The target is an ankyrin repeat domain-containing protein from Ruegeria, and the chain shown may be just one domain of it. The binding site spans several helices and their neighbouring loops, mixing aromatic and aliphatic side chains with charged ones.

Target sequence: MSEDETQPRVKPDAPVSAKPPKFSELDVTGPAYYGDVAALDRRIADGIDINRTDEATGLSALHVAVGTNNLALTKTLVEEHGAEFFADRFGRWPSLIAIECEVSDELSDYIVSAEAQFLGLSDQD

The binder is a nanobody (VHH) of 120 residues, starting from: QVQLQESGGGLVQAGGSLRLSCAASGSDFYLYAMGWYRQAPGKEREFVAGIGVFGGTNYADSVKGRFTISRDNDTVYLQMNSLKPEDTAVYYCAALADIRKLRTGNADYWGQGTQVTVSS

All structures and binding effects described here are predicted by computation, and none is measured in a laboratory. Numbering runs sequentially along each chain and follows no antibody scheme.

At the start, binder Y30 in CDR1 lies against target F23, T29, G30, Y33 and Y34, and binder F54 in CDR2 rests on target V64, G67, T68 and C101. CDR3 reaches target A56 and F90. Each variant is built on, and compared with, the best design so far, called the template.

The first variant changes I to P at position 99, in CDR3, and predicted affinity rises. Binder I99 has no consistent partner, whereas P99 rests against target loop residue R92, and the binder shifts its pose. Proline restricts the backbone, so it may hold CDR3 in a shape that suits this loop. The variant becomes the template.

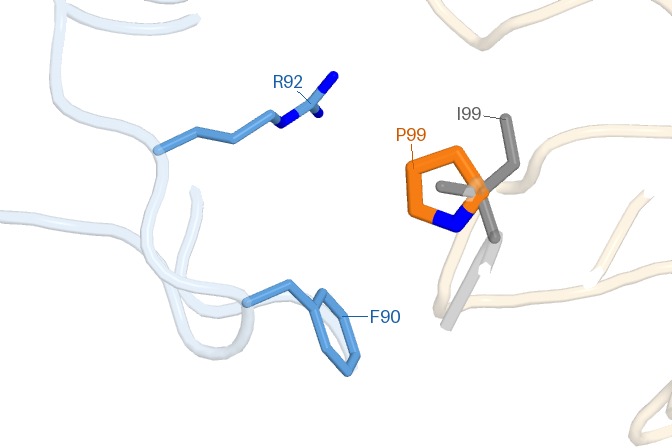
I to P at position 99 near target F90 and R92, with the old side chain gray, the new one orange and target residues blue. The close-ups each come from a single predicted structure, whose polar contacts are dashed; only those that persist from model to model count as bonds in the text.

Replacing F with I at position 54 and T with V at position 57, both in CDR2, makes the modelled interaction much weaker. In the template, binder F54 covers target V64, G67, T68, I97 and C101, while binder T57 makes no lasting contact. The variant cannot be placed reliably. A smaller, branched side chain may cover this helical patch poorly, though the two replacements are not separated.

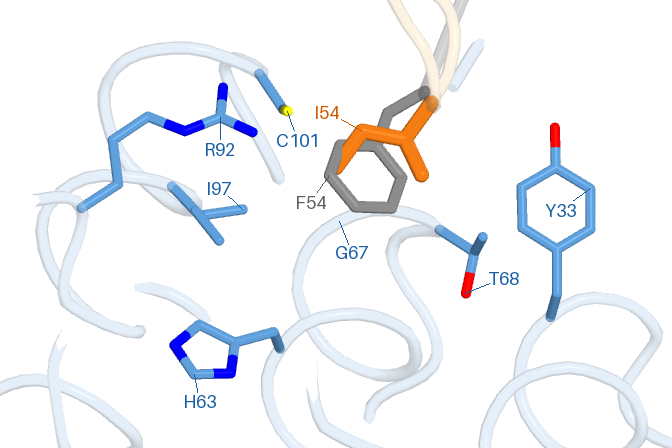
F to I at position 54, overlaid on the template pose near target G67, T68, I97 and C101.

With Y to F at position 30 and F to Y at position 54, predicted affinity falls sharply. Binder Y30 hydrogen-bonds to target D27 and the backbone of target G30, using a hydroxyl that phenylalanine lacks. Meanwhile, position 54 gains a hydroxyl on a largely nonpolar patch. Either could be costly, and no dependable pose emerges to distinguish them.

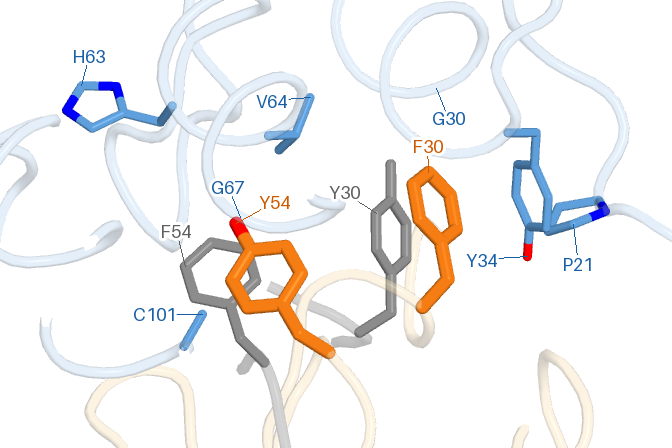
Y to F at position 30 and F to Y at position 54, with target G30, Y34, V64, G67 and C101.

The CDR3 variant with A to R at position 97 and D to T at position 98 underperforms badly in silico. Binder A97 sits against target A56 and F90, and binder D98 also leans on that F90 ring. The new arrangement is uncertain, but arginine may be too large for the space alanine occupies.

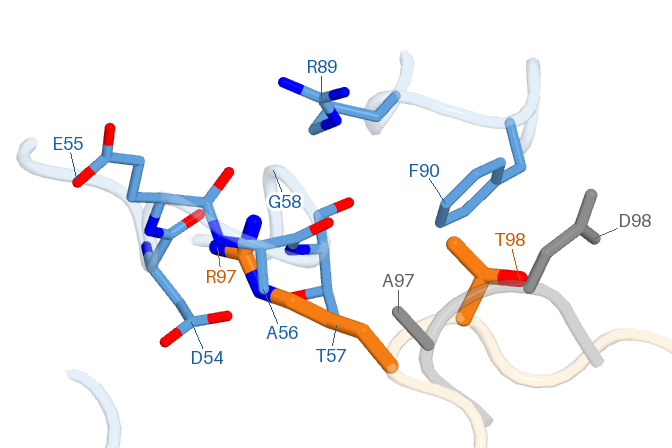
A to R at position 97 and D to T at position 98, overlaid on the template pose near target A56 and F90.

For G to R at position 56, in CDR2, together with A to L at position 97, the predicted effect is negative. Binder R56 adds a hydrogen bond to the backbone of target E100, where glycine had no stable contact. However, binder L97 keeps only target A56, the pose moves, and binder R100 also loses its packing against target F90. Loosening CDR3 from that ring plausibly outweighs the new bond, and the template stays unchanged.

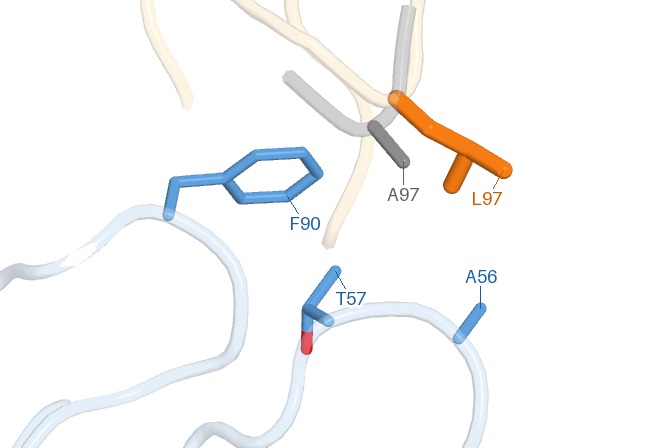
A to L at position 97, beside target A56, T57 and F90.

Combining T to H at position 57 with D to W at position 98 lowers predicted affinity greatly. Of the original binder residues, only D98 steadily touches the target, at F90. Tryptophan might seem a natural partner for that ring, yet the variant finds no convincing pose. Crowding is one possible reason.

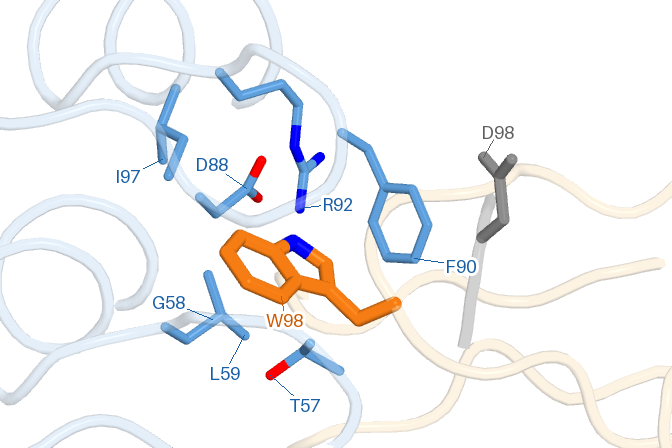
D to W at position 98, overlaid on the template pose near target L59, F90 and R92.

Next come L to M at position 31, in CDR1, and T to R at position 57, and the modelled interaction gets far weaker. Binder L31 lies against target D54 in the template, while position 57 has no regular partner. With no trustworthy placement for the variant, the contacts do not explain so large a loss.

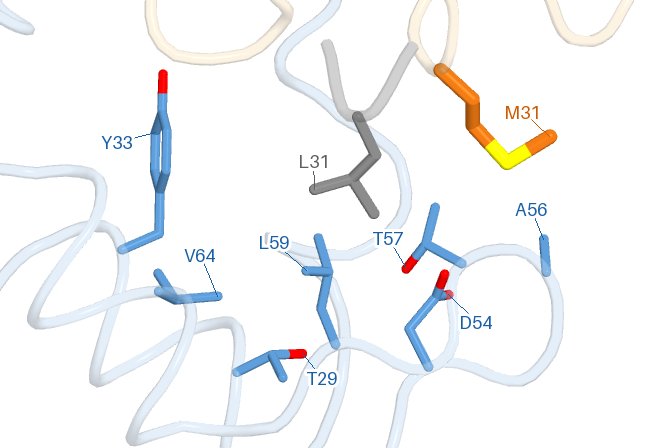
L to M at position 31, with target T29, Y33, D54 and L59.

V to I at position 53 and G to Y at position 55 have a strongly negative predicted effect. These CDR2 residues flank binder F54. V53 bonds through its backbone to target Y33, and binder G55 has no steady contact. The variant's pose is unresolved, but added bulk or the loss of a flexible glycine could distort the turn that presents F54.

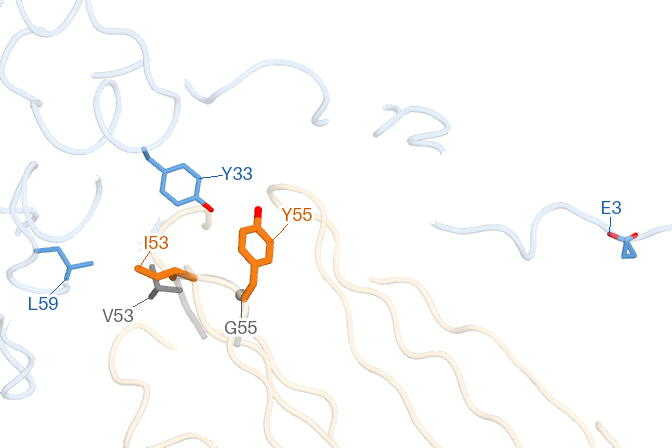
V to I at position 53 and G to Y at position 55, with target Y33 and L59.

A variant carrying L to G at position 31 and F to S at position 54 underperforms by a wide margin in silico. It removes both the leucine that meets target D54 and the ring that covers the patch around target V64. No reliable complex is predicted, probably because so much packing surface disappears from two loops at once.

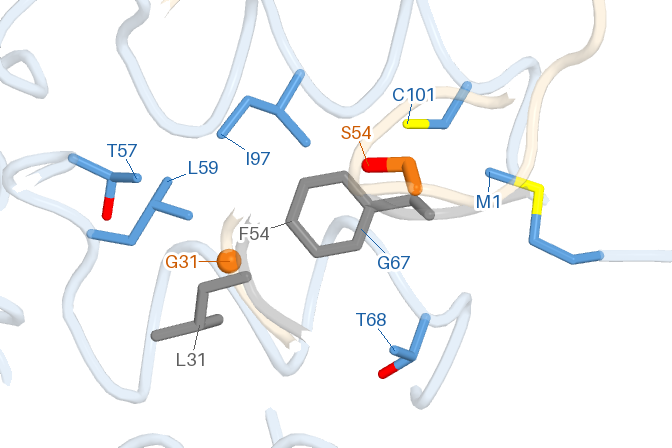
L to G at position 31 and F to S at position 54, overlaid on the template pose near target L59, G67, T68 and C101.

When L to F at position 31 accompanies G to S at position 56, predicted affinity falls. Binder F31 retains target D54 and also reaches target T29, while position 56 remains unengaged. Next door, binder Y30 loses its hydrogen bond to the backbone of target G30, suggesting that the larger ring disturbs its neighbour. The template still carries only the P99 replacement.

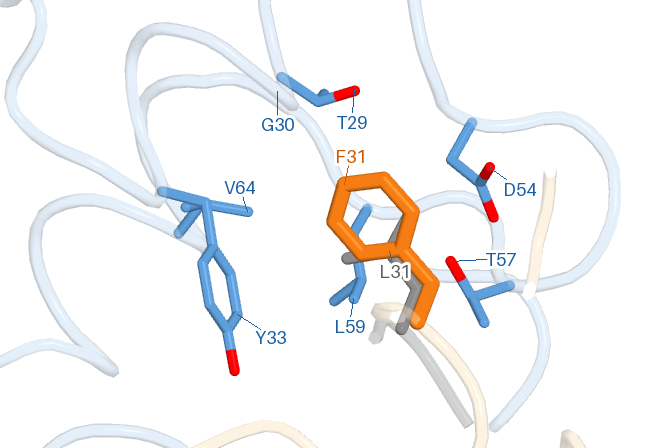
L to F at position 31, among target T29, G30, Y33 and D54.

The single replacement V to A at position 53 outperforms the template in silico. Its backbone hydrogen bond to target Y33 persists, but the pose adjusts: binder Y30 now meets target T29, and binder L31 meets target Y33 and L59. The smaller side chain appears to let CDR1 settle more closely onto the target. A53 is carried forward.

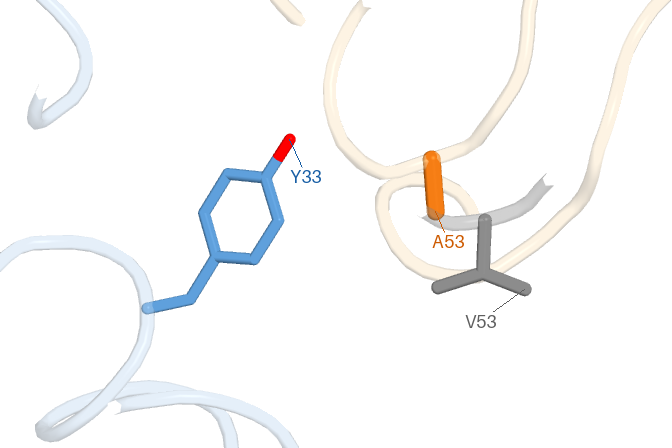
V to A at position 53, next to target Y33.

With Y to W at position 32, in CDR1, and F to Q at position 54, the modelled interaction becomes much weaker. In the template, binder Y32 touches target A56, and binder F54 spans target Y33 as well as its earlier patch. The variant has no credible pose. Polar glutamine is probably a poor substitute for the ring, although the larger tryptophan may contribute.

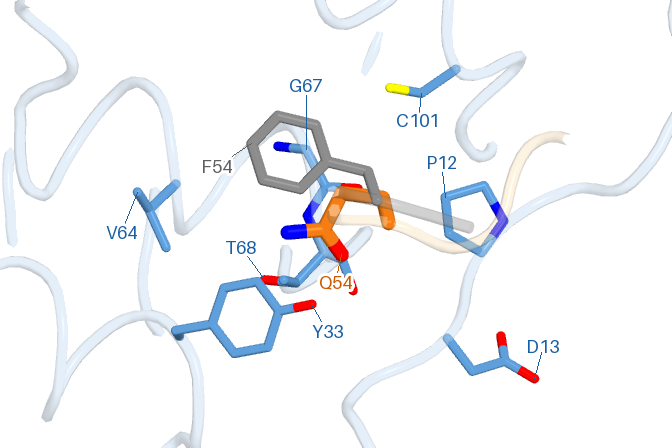
F to Q at position 54, overlaid on the template pose near target Y33, V64, G67, T68 and C101.

D to N at position 28, in CDR1, and G to R at position 56 give a positive predicted effect. Binder D28 has no stable contact, and in the starting design lies close to the like charge of target D54. Neutral N28 both hydrogen-bonds to that aspartate and rests against it, while binder R56 only grazes target E100. Trading repulsion for a bond is a plausible explanation, but neither replacement is tested alone. Both enter the template.

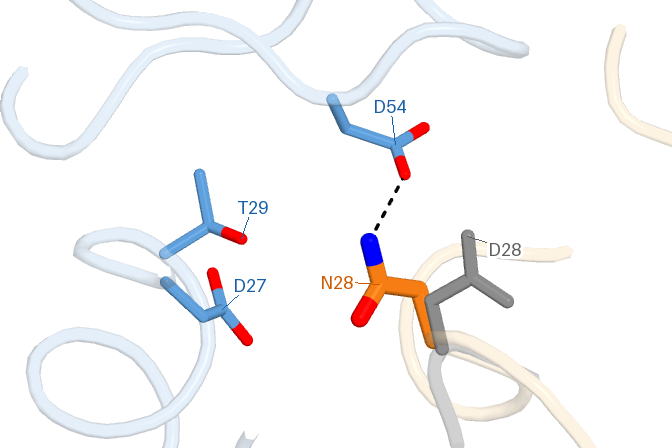
D to N at position 28, with target D27, T29 and D54.

After Y to R at position 30 and L to I at position 31, predicted affinity falls steeply. Binder R30 lies along target F23, Y33 and Y34 but lacks the tyrosine's hydrogen bonds and its packing against target T29 and G30. Binder I31 keeps target D54 and L59. As the pose shifts, binder N28 parts from target D54 and binder F54 from target Y33, although binder P99 gains target F90. The ring at position 30 may help seat the whole interface.

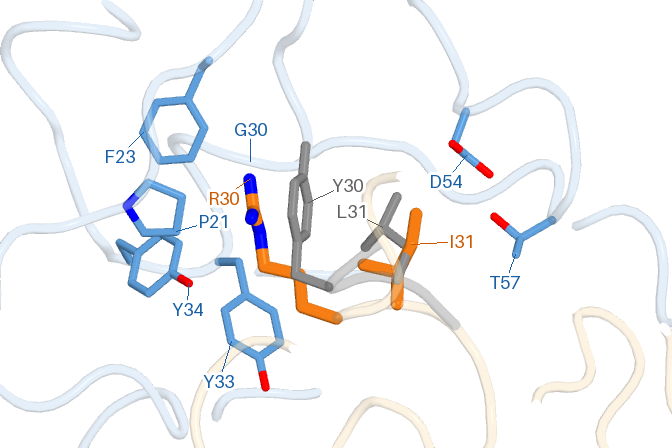
Y to R at position 30 and L to I at position 31, with target F23, G30, Y33, Y34 and D54.

F to I at position 29 with Y to F at position 30 leaves predicted affinity about the same. Binder position 29 loses its contact with target P21. Binder F30 gives up the hydroxyl's bonds but fits against target F23, T29, G30, Y33 and Y34. This suggests that the ring matters more than the hydroxyl, and that tyrosine at position 54 was the likelier problem in the earlier pairing with F30. The template is retained.

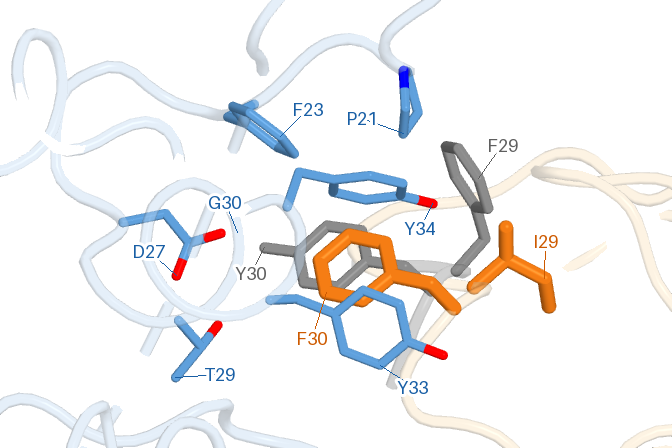
F to I at position 29 and Y to F at position 30, with target P21, F23, D27, Y33 and Y34.

Pairing F to M at position 29 with R to S at position 100, in CDR3, makes the modelled interaction stronger. Binder F29 had touched target P21, and binder R100 had bonded to the backbone of target F90. Neither new residue holds a steady contact, so local interactions do not explain the gain. The pose shifts and brings binder framework residue N73 against target Y34, which may indicate a better overall fit. Both replacements are kept.

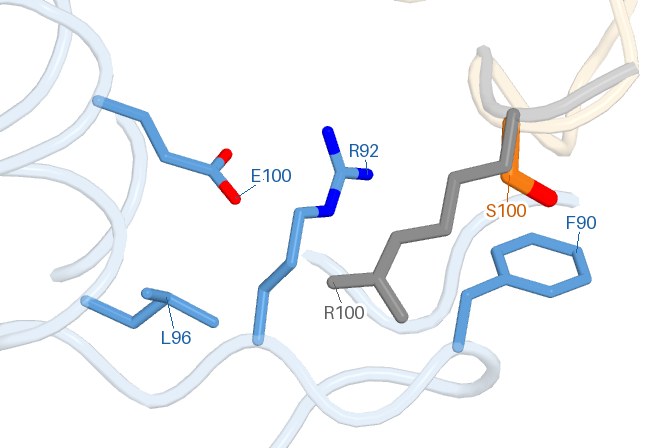
R to S at position 100, near target F90, R92, L96 and E100.

On its own, D to S at position 98 underperforms in silico. Both binder side chains rest on target F90, so the contacts offer no clear cause. Aspartate may support the shape of CDR3 or complement the positive charge of target R92. The template keeps D98.

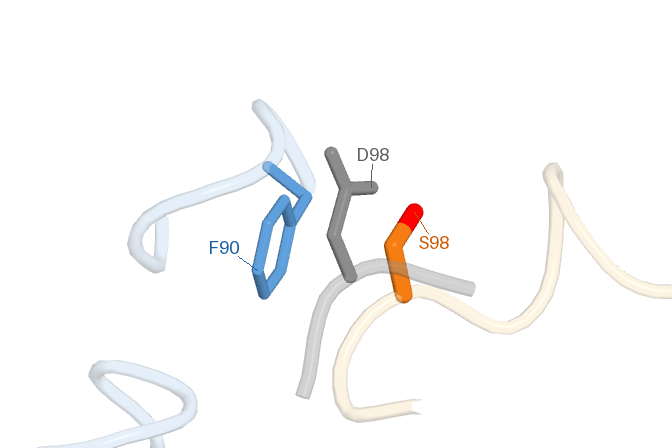
D to S at position 98, against target F90.

The best design overall carries N28, M29, A53, R56, P99 and S100. It far outperforms the starting nanobody in silico, and its interface is predicted with confidence.

Final sequence: QVQLQESGGGLVQAGGSLRLSCAASGSNMYLYAMGWYRQAPGKEREFVAGIGAFGRTNYADSVKGRFTISRDNDTVYLQMNSLKPEDTAVYYCAALADPSKLRTGNADYWGQGTQVTVSS

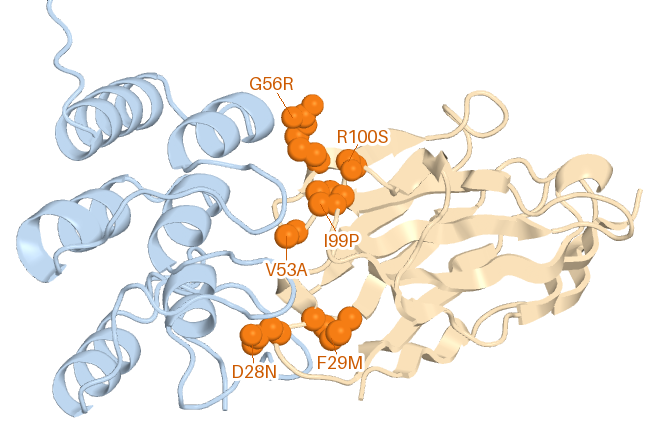
The final complex, with the target pale blue, the binder pale orange and side chains that differ from the start as orange spheres.

Against this target, the predictions favor a binder with two aromatic anchors. Binder position 30 suits tyrosine, and apparently phenylalanine, against target F23, T29, G30, Y33 and Y34. Binder position 54 suits phenylalanine across target Y33, V64, G67, T68, I97 and C101. Every variant with I, Y, S or Q there has much lower predicted affinity, though each includes a second replacement.

Around these anchors, the favored binder has neutral N28 bonding to target D54, L31 against target D54 and L59, and a small alanine at position 53. In CDR3, it keeps A97 and D98 against target F90 and places P99 on target R92. Polar contacts complete the modelled interface: binder R56 bonds to the backbone of target E100, framework D72 and N73 bond to target S17, and N73 also bonds to target Y34 and the backbone of target K19. Binder M29 and S100 are favored as a pair despite making no steady contact.

The predictions argue against losing either aromatic ring, placing an acid opposite target D54, or shortening binder D98 to serine. With less certainty, because the evidence comes from paired replacements, they also disfavor extra bulk at binder positions 31, 53, 55, 97 and 98.